# Binder edits against a Campylobacter type II secretion system protein

The binder covers a surface of helices, strands and loops on its target, a type II secretion system protein from Campylobacter. This surface mixes hydrophobic side chains with lysines and exposed backbone. All structures and outcomes here are computed predictions, untested by experiment.

Target sequence: MDHNALLTQLGYNVDSATGEQMRRILNNTDGLEPQSVVVLNDHLKPHLCFVAMSGSEDRLKIKNIATIGEIKQRVDEIIDNWSKKYKMKLKKINDTTYYILGKF

Starting minibinder, 91 residues: SFKKRIKKIQKKIKSFVKELKKISKRKKLLEKLKKIAKENTDAKILATVIRDLQKVFIETGKTEYSQLLNKIIATLDEADDLGDEIKKANQ

Computed backbone of the complex, before any changes:
Amino acid sequence: MDHNALLTQLGYNVDSATGEQMRRILNNTDGLEPQSVVVLNDHLKPHLCFVAMSGSEDRLKIKNIATIGEIKQRVDEIIDNWSKKYKMKLKKINDTTYYILGKF
Amino acid sequence: SFKKRIKKIQKKIKSFVKELKKISKRKKLLEKLKKIAKENTDAKILATVIRDLQKVFIETGKTEYSQLLNKIIATLDEADDLGDEIKKANQ
Repeated sequence: MDHNALLTQLGYNVDSATGEQMRRILNNTDGLEPQSVVVLNDHLKPHLCFVAMSGSEDRLKIKNIATIGEIKQRVDEIIDNWSKKYKMKLKKINDTTYYILGKF
Repeated sequence: SFKKRIKKIQKKIKSFVKELKKISKRKKLLEKLKKIAKENTDAKILATVIRDLQKVFIETGKTEYSQLLNKIIATLDEADDLGDEIKKANQ
């Protein structure tokens, strides 16, 4: 899966700006396979949670915006299981947001 | 600029309403959300509108329209980020 396909799967228009942003993100995220991101996003979407490009860093972010505690914990478990399966380090930067840092 | 980004989000909302009317029974709600988005330049209000459009999509159960959902989600994140940026700039 190439950069443009990942952009489309995450809901972005493909143009020179989004393409360059995604390229920088993937270059900055060691060992991240684009298909693994689509898998994560598909598990998050039923819970109104999602993966997006960060507006402030060259990172993908994972947004756990669930407001019901049981659902929020379940989504955090989905994220943790994904992290372990694909060996991706995460940084939780606040109550709603993780950055994907790359292979550990 | 912030003003240009707000107008882009308003245009995307109009497009989402058009697409959702094809698959949802909530036509009166969709018109109300379209009007709210047209009349408001507050990014956080627009984010609330987009969140309601997301809920309308989920209610339809139309999984074959999943790319529309993906676009709604990306636009919601854009509106939330813009609102945070504007709030920070006004501090």

Each variant is made from the best design so far, called the parent, and compared with it. Edited residues always belong to the binder.

## 1. Alanine 74 to tryptophan

Q: Does changing alanine 74 to tryptophan tend to improve or spoil binding?

A: It is predicted to spoil it badly. Ala74, on the binder's fourth helix, rests against target loop residues Gly11 and Tyr12. Tryptophan cannot be placed reliably, which suggests that its double ring is too large for the space. Alanine stays.

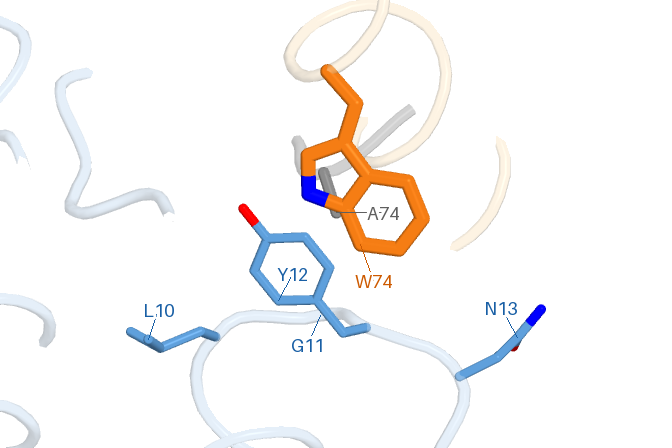
Alanine 74 to tryptophan near target Gly11 and Tyr12, with the old side chain gray, the new one orange and target residues blue. The close-ups each come from a single predicted structure, whose polar contacts are dashed; a bond that most other predictions lack is treated as absent in the text.

## 2. Glutamine 67 to serine

Q: With glutamine 67 to serine, which way does binding move?

A: Neither way, in the prediction. Gln67, on helix 4, lies against target Thr8 and hydrogen bonds to its backbone. The shorter serine makes no lasting contact, so that bond seems to contribute little. The parent is unchanged.

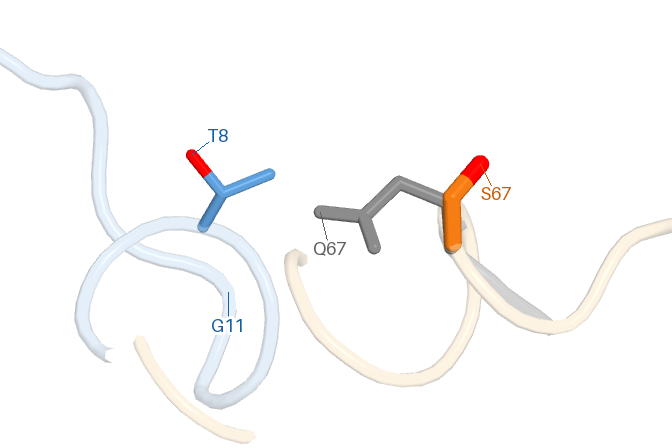
Glutamine 67 to serine, with target Thr8 and Gly11.

## 3. Lysine 71 to arginine

Q: What happens if we go with lysine 71 to arginine?

A: Predicted binding is roughly unchanged. Lys71, on helix 4, leans on target Gly11, while arginine keeps the positive charge but only grazes that glycine. The contact appears minor, and lysine stays.

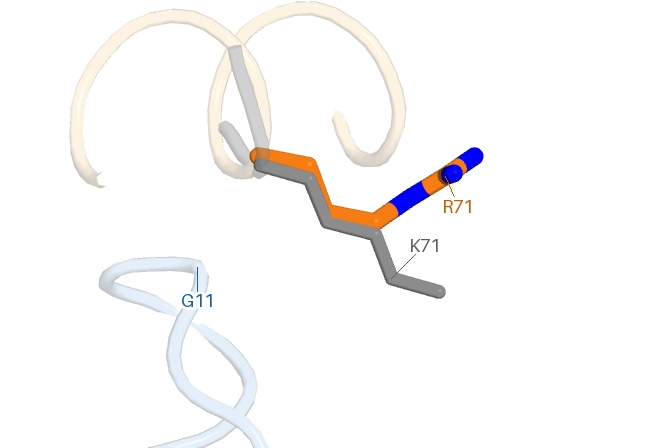
Lysine 71 to arginine, with target Gly11.

## 4. Isoleucine 73 to tyrosine

Q: Is isoleucine 73 to tyrosine likely to strengthen binding?

A: Yes, a large gain is predicted. Ile73, on helix 4, sits against target Lys45 and Phe50. Tyrosine keeps both contacts, reaches target Leu48 and hydrogen bonds to the Lys45 backbone. Its ring probably suits this hydrophobic patch, while its hydroxyl finds a polar partner.

Elsewhere, binder Leu69 meets target Lys45, and binder Asp77 and Asp80 form salt bridges with target Lys63. This variant becomes the parent.

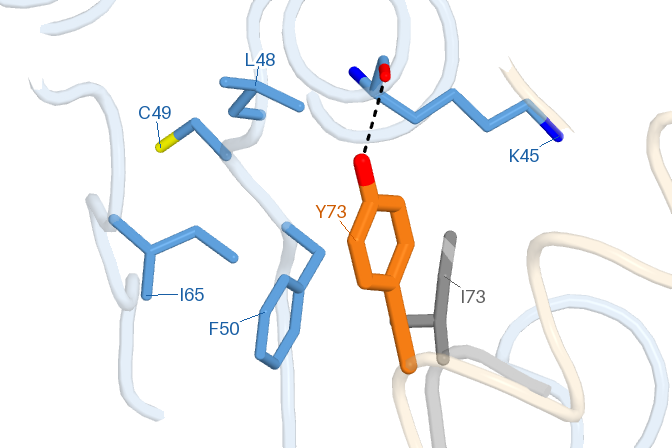
Isoleucine 73 to tyrosine, with target Lys45, Leu48 and Phe50.

## 5. Tyrosine 73 to phenylalanine

Q: Does tyrosine 73 to phenylalanine tend to improve binding or spoil it?

A: It is expected to spoil it severely. Phenylalanine lacks only the hydroxyl and still touches target Leu48 and Phe50, but loses both the hydrogen bond and the packing with target Lys45. Binder Ile58 gains a contact with Leu48, while binder Leu69, Ala74 and Asp77 part from target Lys45, Gly11 and Lys63, respectively. The hydroxyl may therefore help seat the whole helix. Tyrosine stays.

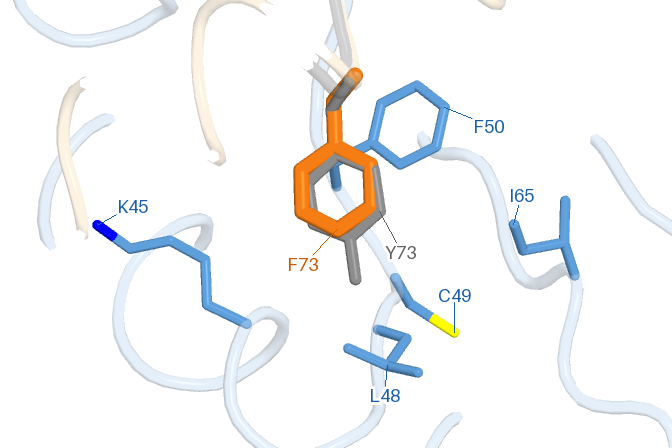
Tyrosine 73 to phenylalanine, with target Lys45, Leu48 and Phe50.

## 6. Asparagine 70 to valine and tyrosine 73 to phenylalanine

Q: In which direction do asparagine 70 to valine and tyrosine 73 to phenylalanine together shift binding?

A: Downward: predicted binding deteriorates. Asn70, on helix 4, hydrogen bonds to the target's Gln9 backbone and Lys45. Valine trades those bonds for packing against target Leu10, Gly11 and Lys45. Phe73 again lacks the backbone bond, and the salt bridges to target Lys63 disappear.

The drop is smaller than with phenylalanine alone, so valine may compensate in part. Neither edit is kept.

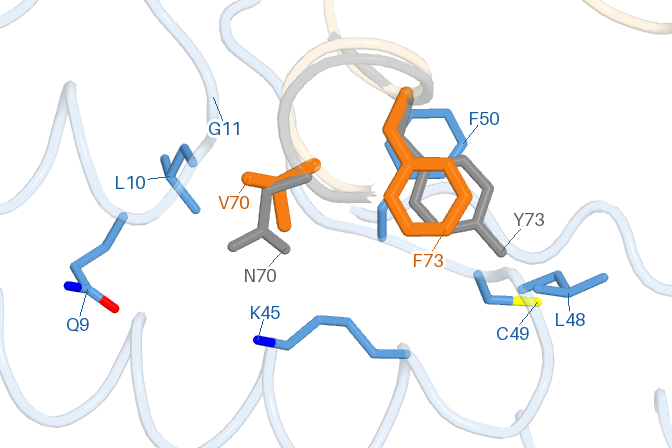
Asparagine 70 to valine and tyrosine 73 to phenylalanine, with target Gln9, Lys45 and Phe50.

## 7. Aspartate 81 to glutamate

Q: What does aspartate 81 to glutamate do to binding?

A: Modelled binding improves. Asp81, farther along helix 4, forms a salt bridge with target Lys61. Glutamate preserves it and adds a hydrogen bond to the backbone of target Gly55, probably because its extra methylene brings that loop within reach. This variant is the new parent.

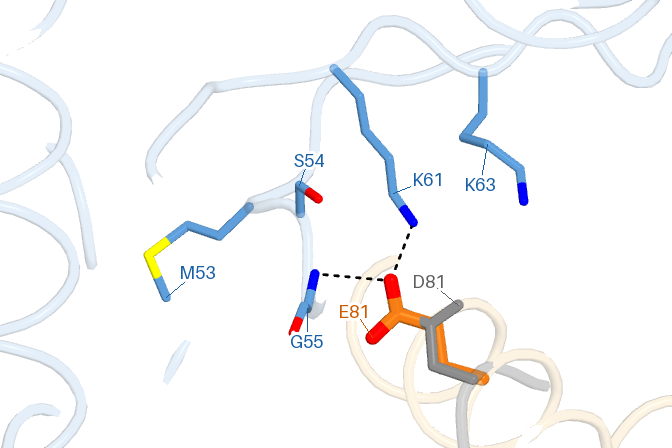
Aspartate 81 to glutamate, with target Gly55 and Lys61.

## 8. Tyrosine 73 to glutamate

Q: Is tyrosine 73 to glutamate likely to tighten binding?

A: No, predicted binding is far weaker. In this parent, Tyr73 hydrogen bonds to the backbones of target Lys45 and Leu48 and nestles against both residues and Phe50. Glutamate retains only the Phe50 contact, and binder Asp77 loses its salt bridge to target Lys63. A carboxylate probably fits poorly on this hydrophobic patch, and it cannot donate a hydrogen bond as a hydroxyl can. Tyrosine stays.

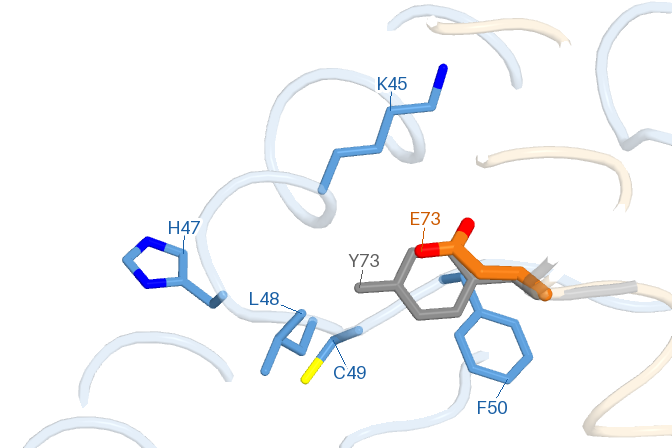
Tyrosine 73 to glutamate, with target Lys45, Leu48 and Phe50.

## 9. Glutamine 54 to methionine

Q: Does glutamine 54 to methionine tend to improve or spoil binding?

A: It seems to do neither in the prediction. Gln54, on helix 3, touches target Leu48. The more hydrophobic methionine also reaches target Ile65, but the added contact brings no evident benefit. The edit is dropped.

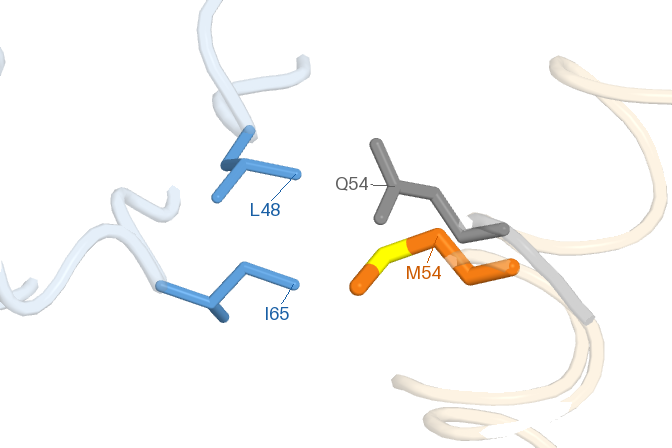
Glutamine 54 to methionine, with target Leu48 and Ile65.

## 10. Glutamine 54 to alanine and leucine 76 to tyrosine

Q: Which way does binding go with glutamine 54 to alanine plus leucine 76 to tyrosine?

A: Upward: computed binding improves. Leu76, on helix 4, only skims target Phe50 and Ile65, whereas tyrosine settles against both. Ala54 largely gives up glutamine's contact with target Leu48, which binder Lys55 and Ile58 now meet.

The larger side chain at 76 may cover the hydrophobic surface better, and alanine may let helix 3 approach, but neither edit is tested alone. Both carry forward into the new parent.

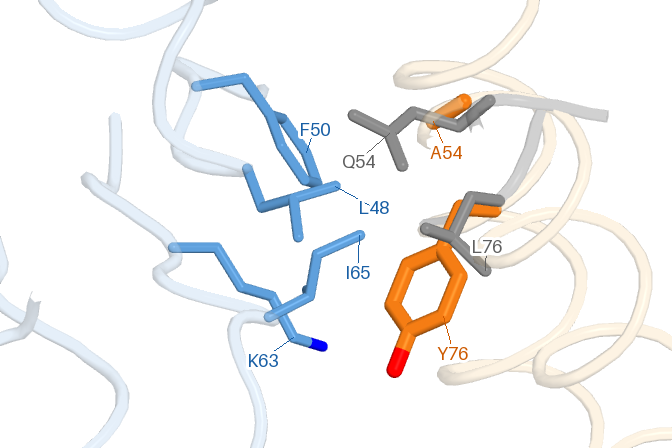
Glutamine 54 to alanine and leucine 76 to tyrosine, with target Leu48, Phe50 and Ile65.

## 11. Aspartate 77 to asparagine and aspartate 80 to glutamate

Q: What happens if we combine aspartate 77 to asparagine with aspartate 80 to glutamate?

A: Little changes in predicted binding. Asp77, on helix 4, lies against target strand residues Phe50 and Ala52 and forms salt bridges with Lys61 and Lys63. Asparagine keeps the Ala52 contact and hydrogen bonds to the target's Lys61 and Met53 backbone, perhaps offsetting the lost charge. Glu80 pairs with target Lys63 just as Asp80 does. Neither edit is kept.

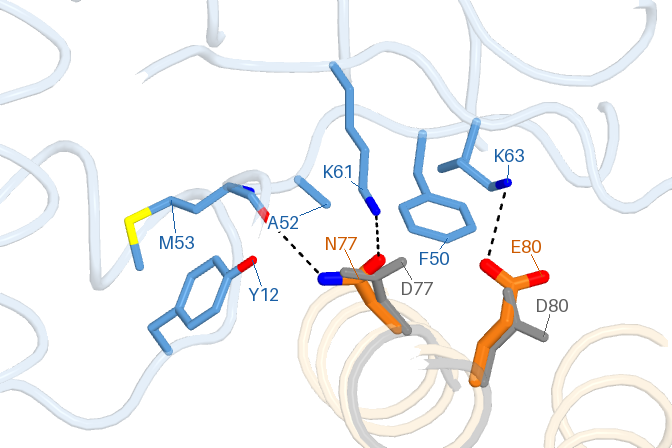
Aspartate 77 to asparagine and aspartate 80 to glutamate, with target Met53, Lys61 and Lys63.

## 12. Aspartate 77 to asparagine

Q: Is aspartate 77 to asparagine alone likely to strengthen binding?

A: No, it is predicted to be neutral. Asparagine stays against target Phe50 and Ala52, and hydrogen bonds to the target's Lys61 and Met53 backbone again replace the salt bridges. A similarly sized polar side chain apparently serves without the charge. The parent keeps aspartate.

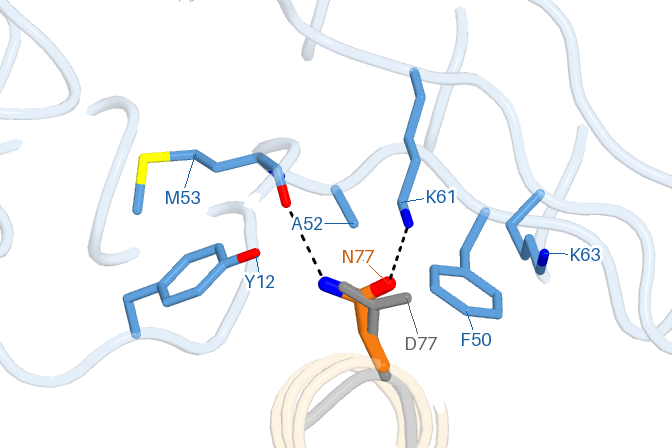
Aspartate 77 to asparagine, with target Phe50, Ala52, Met53 and Lys61.

## 13. Lysine 55 to isoleucine

Q: Does changing lysine 55 to isoleucine tend to improve or spoil binding?

A: It is expected to do neither. Both side chains reach from helix 3 to target Leu48. Lysine's hydrocarbon stem probably already supplies the nonpolar contact that isoleucine offers. Lysine stays.

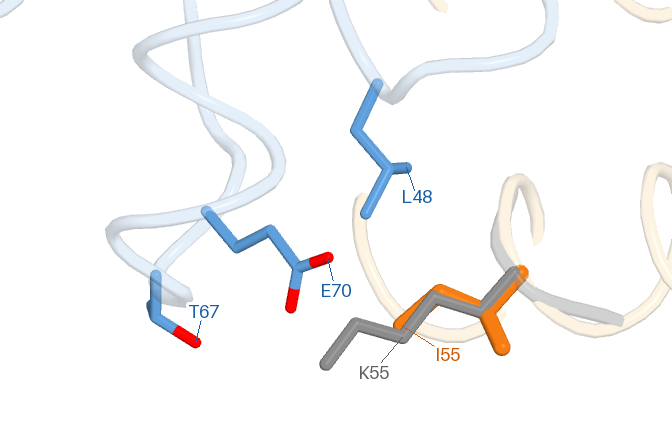
Lysine 55 to isoleucine, with target Leu48, Thr67 and Glu70.

## 14. Alanine 74 to leucine and glutamate 81 to lysine

Q: For alanine 74 to leucine with glutamate 81 to lysine, what is the direction of any change?

A: Predicted binding holds about level. Leucine keeps alanine's contacts with target Gly11 and Tyr12 and adds Ala52. Lys81 loses the salt bridge to target Lys61 and only brushes Gly55.

Binder Ser66 and Asn70 gain hydrogen bonds to target Lys45 and Asn41, respectively, while binder Lys71, Tyr76 and Asp77 lose some packing. Gains may cancel losses, so neither edit can be called neutral by itself. The parent stands.

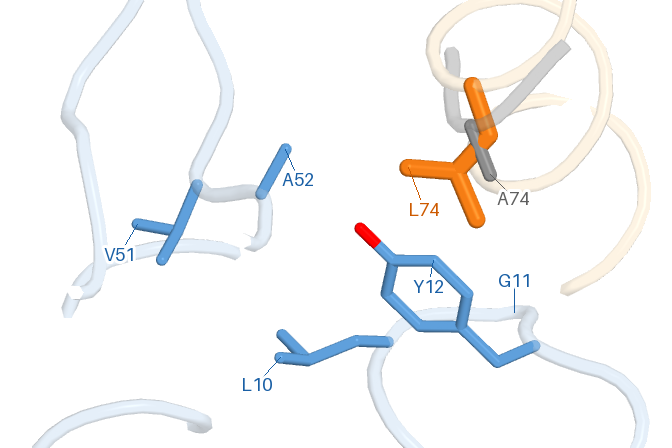
Alanine 74 to leucine, with target Gly11, Tyr12 and Ala52.

## 15. Aspartate 77 to tryptophan

Q: What becomes of binding with aspartate 77 to tryptophan?

A: It gets much weaker in the prediction. Tryptophan presses against target Ala52, Lys61 and Lys63 and hydrogen bonds to the Met53 backbone, but aspartate's salt bridges and Phe50 contact vanish. Binder Asp80 and Glu81 lose their salt bridges too. Since uncharged asparagine is tolerated, the likelier cause is bulk that disrupts the surrounding polar network. Aspartate stays.

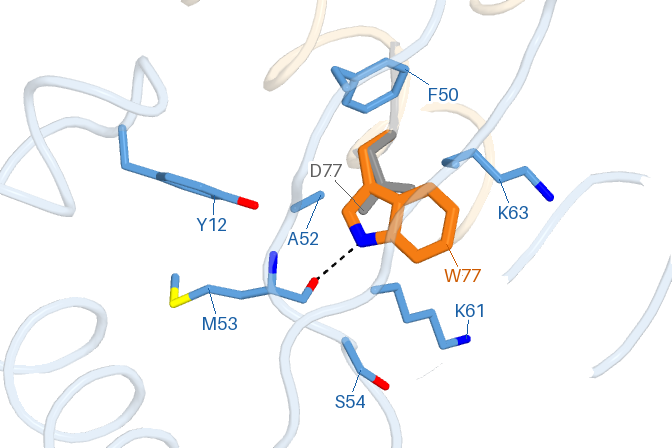
Aspartate 77 to tryptophan, with target Ala52, Met53, Lys61 and Lys63.

## 16. Aspartate 80 to histidine

Q: Is aspartate 80 to histidine likely to strengthen binding?

A: No, the modelled effect is about neutral. Asp80 pairs with target Lys63, which histidine scarcely reaches. Binder Asp77 also loses its bridge to that lysine, while binder Asn70 gains a hydrogen bond to target Asn41. Pairing with Lys63 may matter little, or the new bond may compensate. The edit is not kept.

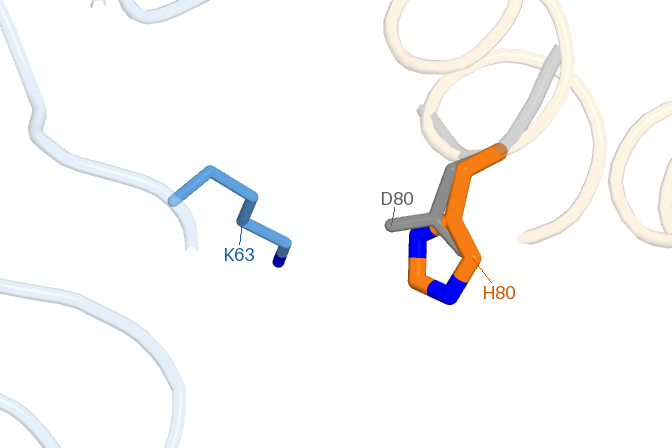
Aspartate 80 to histidine, with target Lys63.

## What this target wants from a binder

The best design is variant 10, predicted to bind far better than the start. It carries glutamine 54 to alanine, isoleucine 73 to tyrosine, leucine 76 to tyrosine and aspartate 81 to glutamate.

Its sequence: SFKKRIKKIQKKIKSFVKELKKISKRKKLLEKLKKIAKENTDAKILATVIRDLAKVFIETGKTEYSQLLNKIYATYDEADELGDEIKKANQ

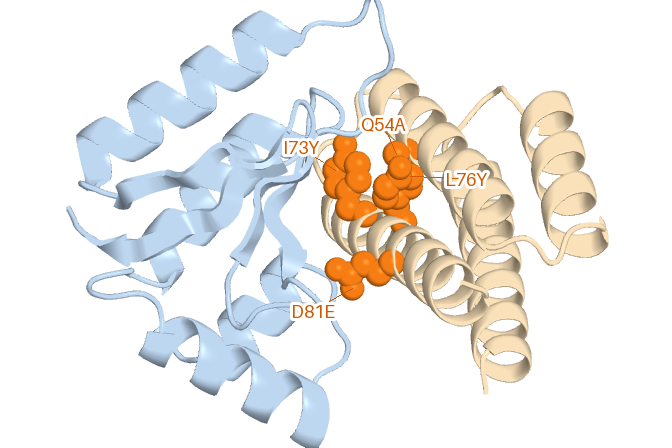
The whole final complex, with the target pale blue, the binder pale orange and side chains that differ from the start as orange spheres.

Helix 4 carries most of the confidently modelled interface, supported by binder Arg51, Lys55 and Ile58 on helix 3. Above all, the predictions favor tyrosine at binder position 73, with its ring against target Lys45, Leu48, Phe50 and Ile65 and its hydroxyl bonded to target backbone. They also favor binder Tyr76 together with a small Ala54, and Glu81, which reaches both target Lys61 and the Gly55 backbone. Binder position 77 suits a compact polar side chain, either aspartate or asparagine, and alanine suffices at 74.

The predictions argue against tryptophan at binder position 74 or 77, and against replacing Tyr73 with a side chain that lacks its ring or its hydroxyl.